# Mutating a nanobody against the ribosome assembly protein YhbY

The target was the RNA-binding protein YhbY from Eubacteriales: MLNSKQRAYLMKMASSISPIFQIGKSSLTSEIIEAVDAALEKRELIKISVLKNCADDPKELSEMIAERTRSQVVQVIGKKIVLFRVSKKKPVIELPKT

The starting nanobody was: QVQLQESGGGLVQPGGSLRLSCAASGSVSSIWTMGWYRQAPGKQREQVATIYSVGIINYADSVKGRFTISRDNAKNTVYLQMNSLKPEDTAVYYCNAKTEISRYNLESSWGQGTQVTVSS

Predicted structure:
Amino acid sequence: MLNSKQRAYLMKMASSISPIFQIGKSSLTSEIIEAVDAALEKRELIKISVLKNCADDPKELSEMIAERTRSQVVQVIGKKIVLFRVSKKKPVIELPKT
Amino acid sequence: QVQLQESGGGLVQPGGSLRLSCAASGSVSSIWTMGWYRQAPGKQREQVATIYSVGIINYADSVKGRFTISRDNAKNTVYLQMNSLKPEDTAVYYCNAKTEISRYNLESSWGQGTQVTVSS
Repeated sequence: MLNSKQRAYLMKMASSISPIFQIGKSSLTSEIIEAVDAALEKRELIKISVLKNCADDPKELSEMIAERTRSQVVQVIGKKIVLFRVSKKKPVIELPKT
Repeated sequence: QVQLQESGGGLVQPGGSLRLSCAASGSVSSIWTMGWYRQAPGKQREQVATIYSVGIINYADSVKGRFTISRDNAKNTVYLQMNSLKPEDTAVYYCNAKTEISRYNLESSWGQGTQVTVSS
């Protein structure tokens, strides 16, 4: 579980990263969840955009994705979702200590 | 950098078909997505179809079931098969490629666009 200091650190990092997936009307599929899981393992910190044709609420989507991928929601701003999960194989992001 | 060359636009009657092509050259190994966007006069550019390097495909609702995006990896080319065309599909169609420029960031490259006109 991220504390507020760790969350703020990740939010600052995320301000300059590009969305790598877009979620549209089809919303969440098993294929998208698998791709997000692999991207989290590779990158640890990812940004997803929610397209305007998606009827689902971005905050609710973020919670469903985080549950399915066992990741943490760092931020939801407008139609952007930021997720974090420490890589099992090659962790790179060093979170600030409490 | 990636360069994109589009082809296949034209004038067609309602209900007709067209196939667009977009060939990528240059730094093609870093491509994360390729796809098609369109812009009608007085409207914002909108996503039409996107194919990710991992094989995921997204379509706009207005074209789902009528348009098919496909990819030939050997030629670094994406195709948009447009069937059952309607007057509202009239637009300039732009090819887009997003390439990885760092661990976290993508850069967009755009083609010059190809006009698709659907009218009787």

The site examined here included target strand residues F21, Q22 and I23, helical residues E31, I32, A35, K42 and R43, and loop residues such as S18, I20 and L51. All structures and binding effects were computed, and none was measured. Numbering is sequential along each chain. Each step mutated the parent, meaning the best nanobody so far, initially the starting sequence.

## Step 1: Y52P+Y59L+L106F

The Y52P+Y59L+L106F variant was predicted to be a worse binder than the parent. Neither could be placed reliably on the target, so contacts could not explain the difference.

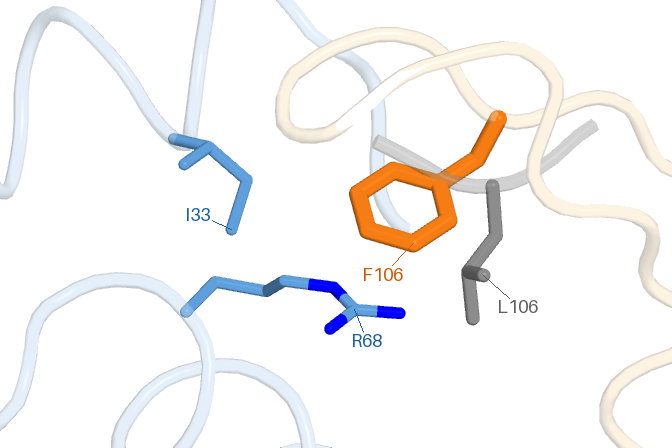
L106F near target I33 and R68, with the old binder laid onto the new pose; close-ups show old side chains in gray, new ones in orange and target residues in blue. Here and below, any dashes link polar atoms that lie close in one sampled model; a bond that most other predictions lack is treated as absent in the text.

## Step 2: Y52F+N58S+N105R

The Y52F+N58S+N105R form was expected to grip the target less tightly. Its placement was also uncertain, and the starting sequence remained the parent.

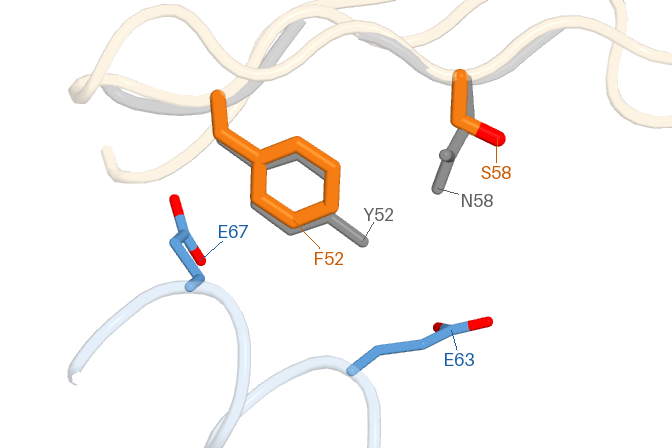
Y52F and N58S near target E63 and E67, with the old binder laid onto the new pose.

## Step 3: W32D+L106I

With W32D+L106I, predicted binding stayed about level. A defined pose did appear, with D32 in CDR1 forming salt bridges to target K42 and R43, and I106 in CDR3 resting against target I20. These chemically sensible pairings brought no clear advantage and were not carried forward.

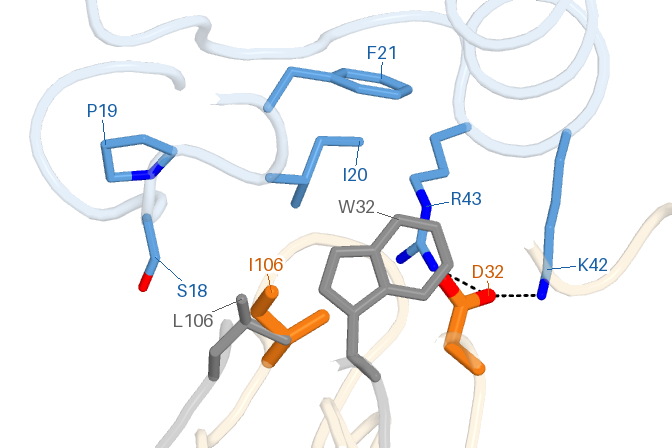
L106I and W32D with target I20, K42 and R43.

## Step 4: V54T+N58M+R103L

V54T+N58M+R103L gave a far better predicted binder and became the parent. In the now well-defined complex, M58 in CDR2 lay against target Q22, I23 and I32, a largely nonpolar patch that plausibly suited methionine better than asparagine. L103 in CDR3 lay along target K42 and R43, its backbone hydrogen bonding to R43, while T54 made no lasting contact. No single mutation could be credited.

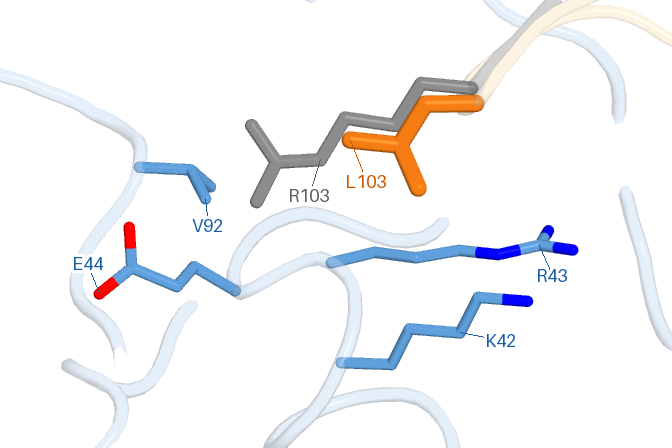
R103L with target K42, R43, E44 and V92.

## Step 5: Y52V+L106F

The Y52V+L106F form was predicted to grip far less tightly, and its pose became uncertain. In the parent, Y52 in CDR2 had pressed against target F21 and hydrogen bonded to the Q22 backbone, while L106 had lain against target S18 and I20. Valine lacks tyrosine's ring and hydroxyl, and phenylalanine may have fitted poorly in leucine's place.

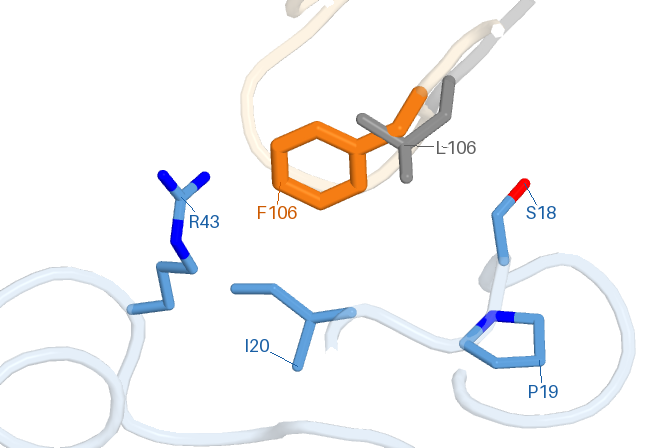
L106F with target S18, P19, I20 and R43.

## Step 6: I56A+K98N+I101T+L103R

Predicted binding went up with I56A+K98N+I101T+L103R, which became the parent. The restored R103 kept the backbone bond to target R43, added a hydrogen bond to the K42 backbone and reached V92. In CDR2, the smaller A56 still touched target E31 and I32, while binder T54 took over its contact with A35. Binder Y52 and M58 gained target I32 and L51 respectively, suggesting a closer fit, although binder Y104 lost target L45. Positions 98 and 101 had no stable contacts before or after.

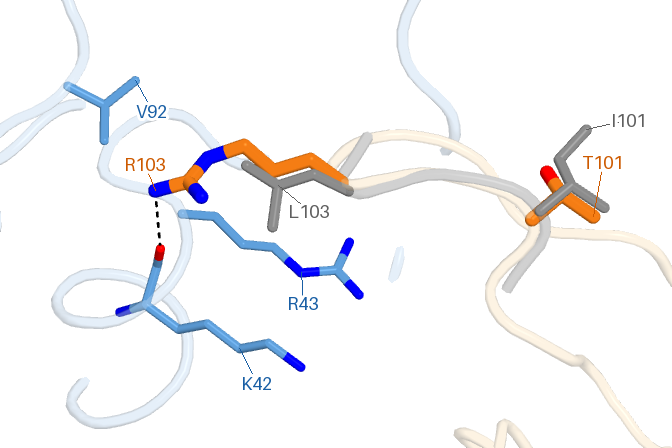
L103R and I101T with target K42, R43 and V92.

## Step 7: W32F+Y52W+N105R+L106R

The W32F+Y52W+N105R+L106R variant was a far worse predicted binder, without a reliable pose. Binder W32 and Y52 had both contacted target F21, N105 had hydrogen bonded to target S18, and L106 had covered target I20. Long, charged arginines probably suited the last two roles poorly, though the aromatic swaps may also have contributed.

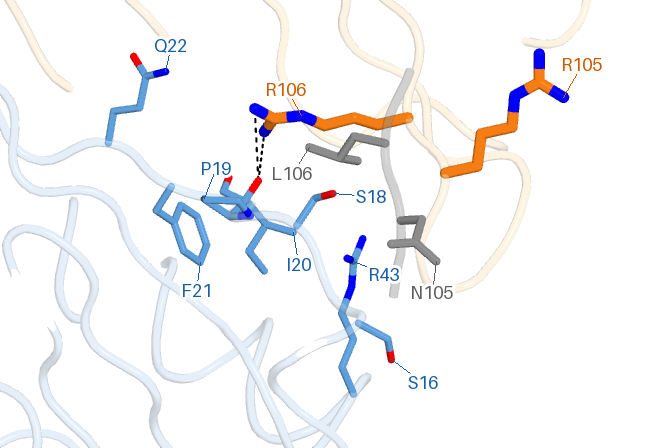
L106R and N105R with target S16, S18, I20 and their neighbours.

## Step 8: W32F+S102G+S108P

The W32F+S102G+S108P form was expected to grip about as tightly as the parent and was not kept. F32 preserved tryptophan's contacts with target I20 and F21 but not its hydrogen bond to the I20 backbone, suggesting that the bond was dispensable. Positions 102 and 108 made no stable contacts. Binder Y104 and N105 lost hydrogen bonds, while binder R103 gained packing against target R43.

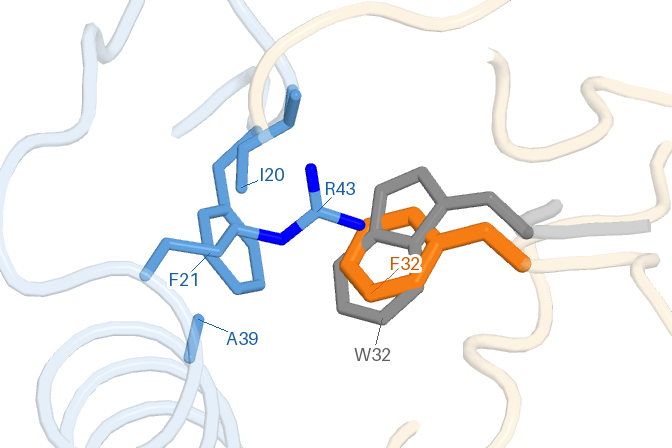
W32F with target I20, F21, A39 and R43.

## Step 9: I57T+L106R

Predicted binding fell steeply with I57T+L106R, and the pose was no longer dependable. Binder I57 had only grazed target I32, whereas L106 had rested against target S18 and I20. A charged group beside nonpolar I20 was therefore the likelier cause, consistent with step 7.

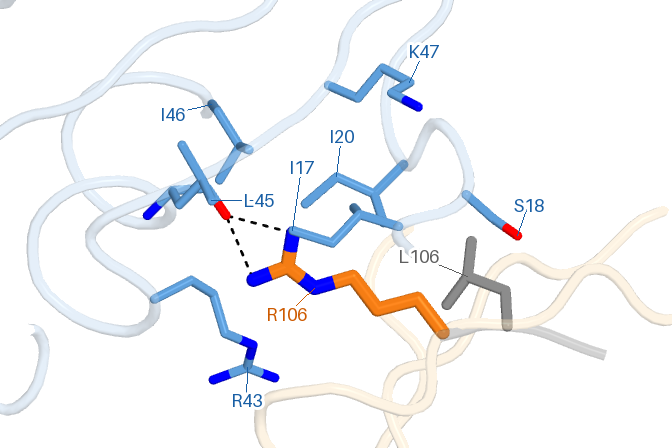
L106R with target S18, I20, R43 and their neighbours.

## Step 10: A56L+I57S+R103V+N105I

A56L+I57S+R103V+N105I yielded a worse predicted binder. V103 and I105 merely brushed the target, losing the hydrogen bonds that R103 had made to target K42 and R43 and N105 to target S18. The larger L56 kept target I32 but lost E31, and S57 made no lasting contact. Binder Y52 and M58 also lost contacts, so both CDR2 and CDR3 appeared to have loosened.

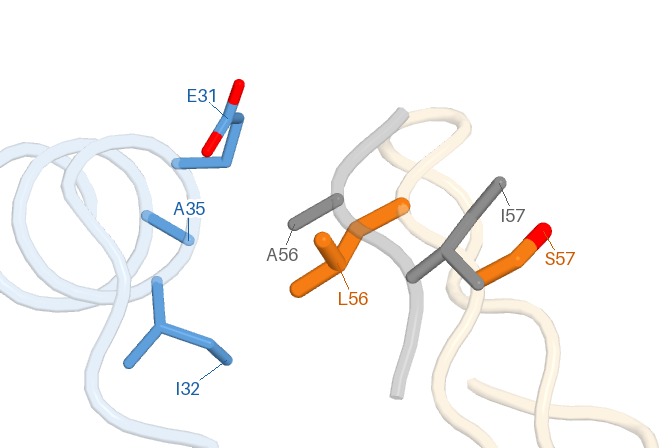
A56L and I57S with target E31, I32 and A35.

## Step 11: W32Y+Y52H+M58Q

The W32Y+Y52H+M58Q form was predicted to grip far less tightly and could not be placed reliably. Binder W32 and Y52 had met target F21, and M58 had spanned target I23, S27 and L51. More polar side chains may have been costly to bury against this largely hydrophobic surface.

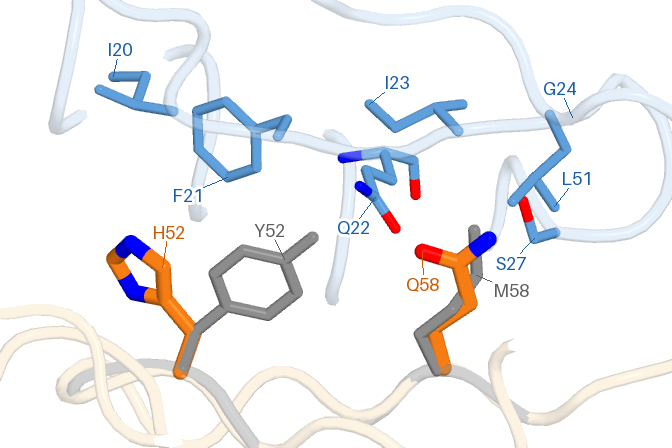
M58Q and Y52H near target F21, Q22, I23 and L51, with the variant laid onto the earlier design's pose.

## Step 12: W32F+S108P

With W32F+S108P, predicted binding barely moved, and the parent was retained. F32 again covered target I20 and F21, and P108 stayed off the interface. Binder R103 gained a salt bridge to target E44, while binder Y104 and N105 lost hydrogen bonds. The resemblance to step 8 suggested that S102G had mattered little there.

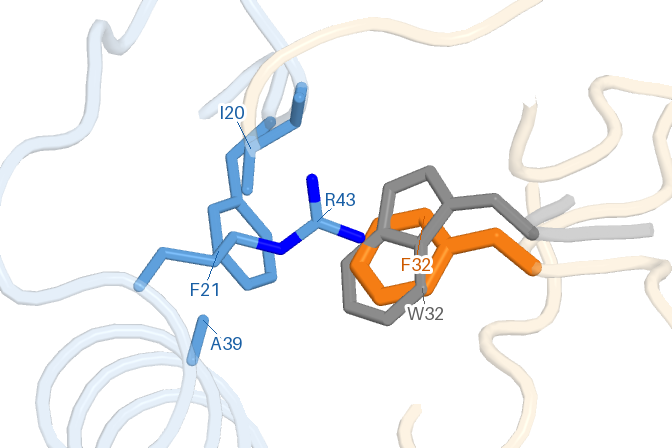
W32F with target I20, F21, A39 and R43.

## Step 13: Y52M+Y104E+N105D

The Y52M+Y104E+N105D variant was a far worse predicted binder, with no settled pose. Binder Y104 in CDR3 had lain against target M13, I17 and R43, a partly nonpolar surface probably ill suited to glutamate. Aspartate also lacked the amide donor of N105, which had bonded to the target S18 backbone, and methionine removed the ring and hydroxyl of Y52.

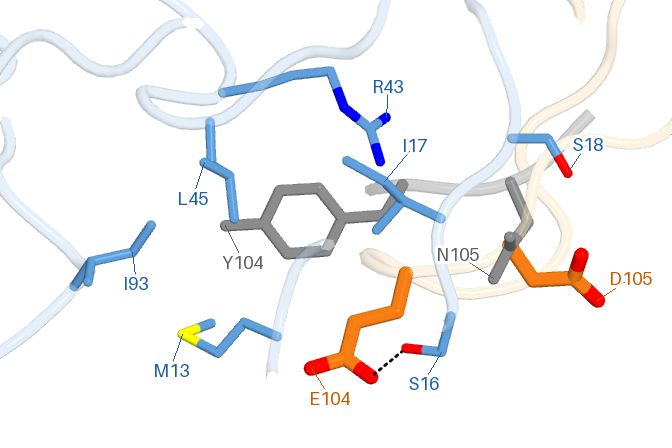
Y104E and N105D with target M13, I17, S18 and R43.

## Step 14: W32F+T33S

The W32F+T33S form was expected to grip more tightly and became the parent. F32 kept target I20 and F21, while neither residue at binder position 33 made a stable contact. Framework Q47 gained target L51 and binder R103 packed against target R43, but binder Y37 and Y104 lost hydrogen bonds. The contacts did not clearly explain the gain. Since W32F had been neutral alongside S108P, T33S may have helped indirectly, but it was never tried alone.

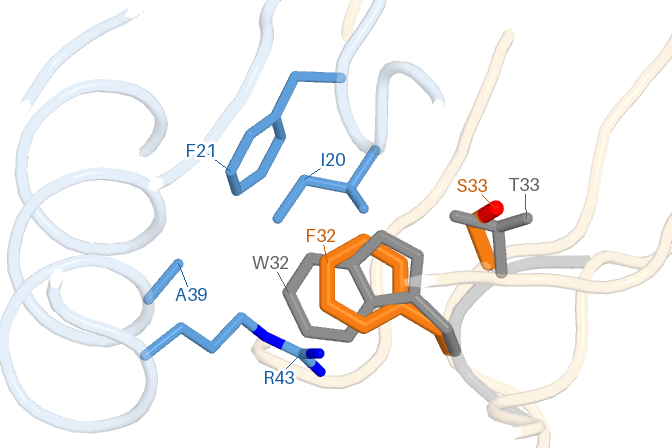
W32F and T33S with target I20, F21, A39 and R43.

## Step 15: S102Y+R103D+Y104M

Predicted binding dropped sharply with S102Y+R103D+Y104M. D103 lost arginine's contacts with target K42, R43 and V92, and Y102 lost serine's faint contact with R43. M104 lay against target K42 and R43 rather than I17 and R43, suggesting that CDR3 had slipped. An acidic residue near this basic pair was thus no guarantee of a salt bridge.

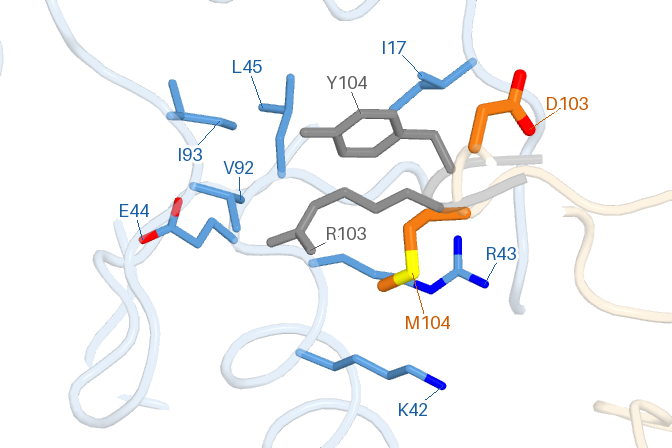
Y104M and R103D with target I17, K42, R43 and V92.

## Step 16: Y52R+M58Q+Y104R

Y52R+M58Q+Y104R produced a far worse predicted binder whose placement was uncertain. The original residues had covered target F21, I23, I32, L51 and I17. Charged or polar replacements probably matched these hydrophobic partners poorly, and R104 may also have been repelled by target R43.

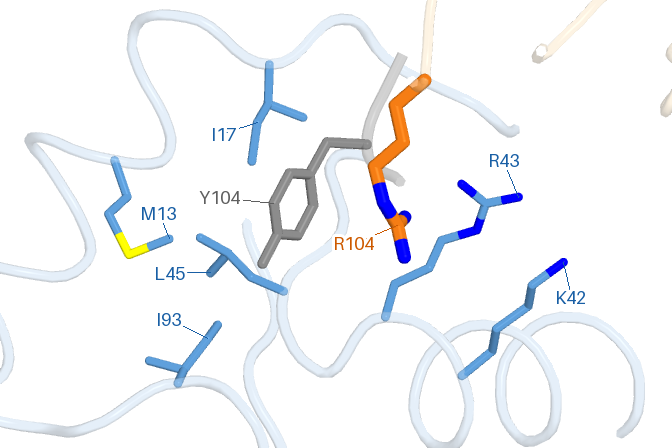
Y104R near target M13, I17 and R43, with the variant laid onto the earlier design's pose.

## Step 17: Y52I+T54V+Y59I+Y104P

The Y52I+T54V+Y59I+Y104P form was predicted to grip far less tightly, in a shifted pose. I52 still touched target F21 but lost the Q22 hydrogen bond and moved toward A38 and A39. V54 left target A35, I59 lost the backbone bond to target S27, and P104 met target M13 instead of I17. Hydrophobicity alone seemed insufficient to hold the original arrangement.

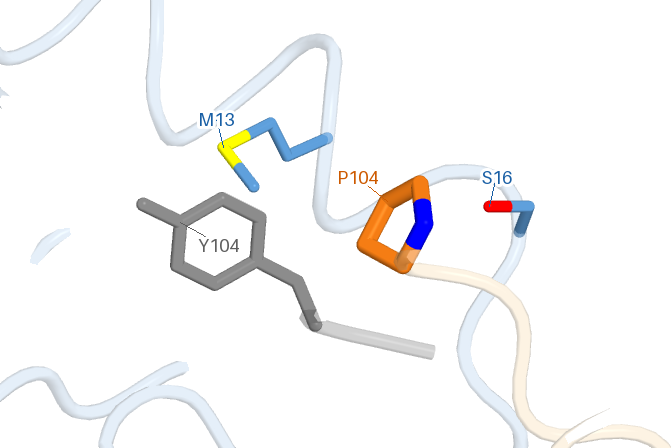
Y104P near target M13 and S16, with the old binder laid onto the new pose.

## Step 18: M58Q+E100Q+R103D+Y104W

With M58Q+E100Q+R103D+Y104W, predicted binding went far down. W104 made broad contact with target M13, I17, V92 and I93, and Q58 added hydrogen bonds to target Q22 and S27 while losing L51. However, Q100 in CDR3 exchanged salt bridges to target K42 and R43 for a hydrogen bond to R43, and D103 kept only its backbone bond to R43. These losses may have outweighed the new contacts.

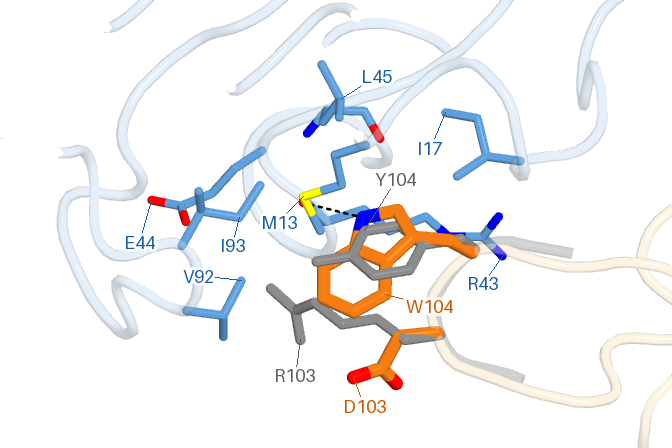
Y104W and R103D with target M13, I17, R43, V92 and I93.

## The final design and what YhbY favored

The best design came from step 14 and was predicted to bind far better than the start, with a confidently modelled interface. It carried W32F+T33S+V54T+I56A+N58M+K98N+I101T, position 103 having returned to arginine.

Its sequence was: QVQLQESGGGLVQPGGSLRLSCAASGSVSSIFSMGWYRQAPGKQREQVATIYSTGAIMYADSVKGRFTISRDNAKNTVYLQMNSLKPEDTAVYYCNANTETSRYNLESSWGQGTQVTVSS

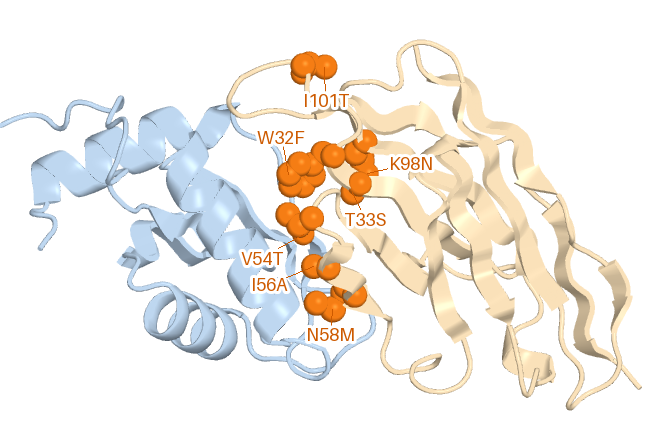
The final complex, with the target in pale blue, the binder in pale orange and side chains that differ from the start as orange spheres.

The predictions favored hydrophobic coverage of target I20, F21, I23, I32 and L51. On the binder, this meant phenylalanine or tryptophan at 32, methionine at 58, leucine at 106 and tyrosine at 52, which also bonded to the target Q22 backbone. Small T54 and A56 fitted against the target helix from E31 to A35.

In CDR3, the favored combination was E100 pairing with target K42 and R43, R103 bonding to their backbone, Y104 covering target I17, and N105 bonding to the backbone of target S16 and S18. Framework E46, Q47, D61 and K64 added contacts around target S26, L51 and N53 but were never varied.

The predictions disfavored replacing binder Y52 or Y104, or introducing glutamine at 58, aspartate at 103, or arginine or phenylalanine at 106. Because mutations always came in groups, these preferences remained inferences rather than isolated effects.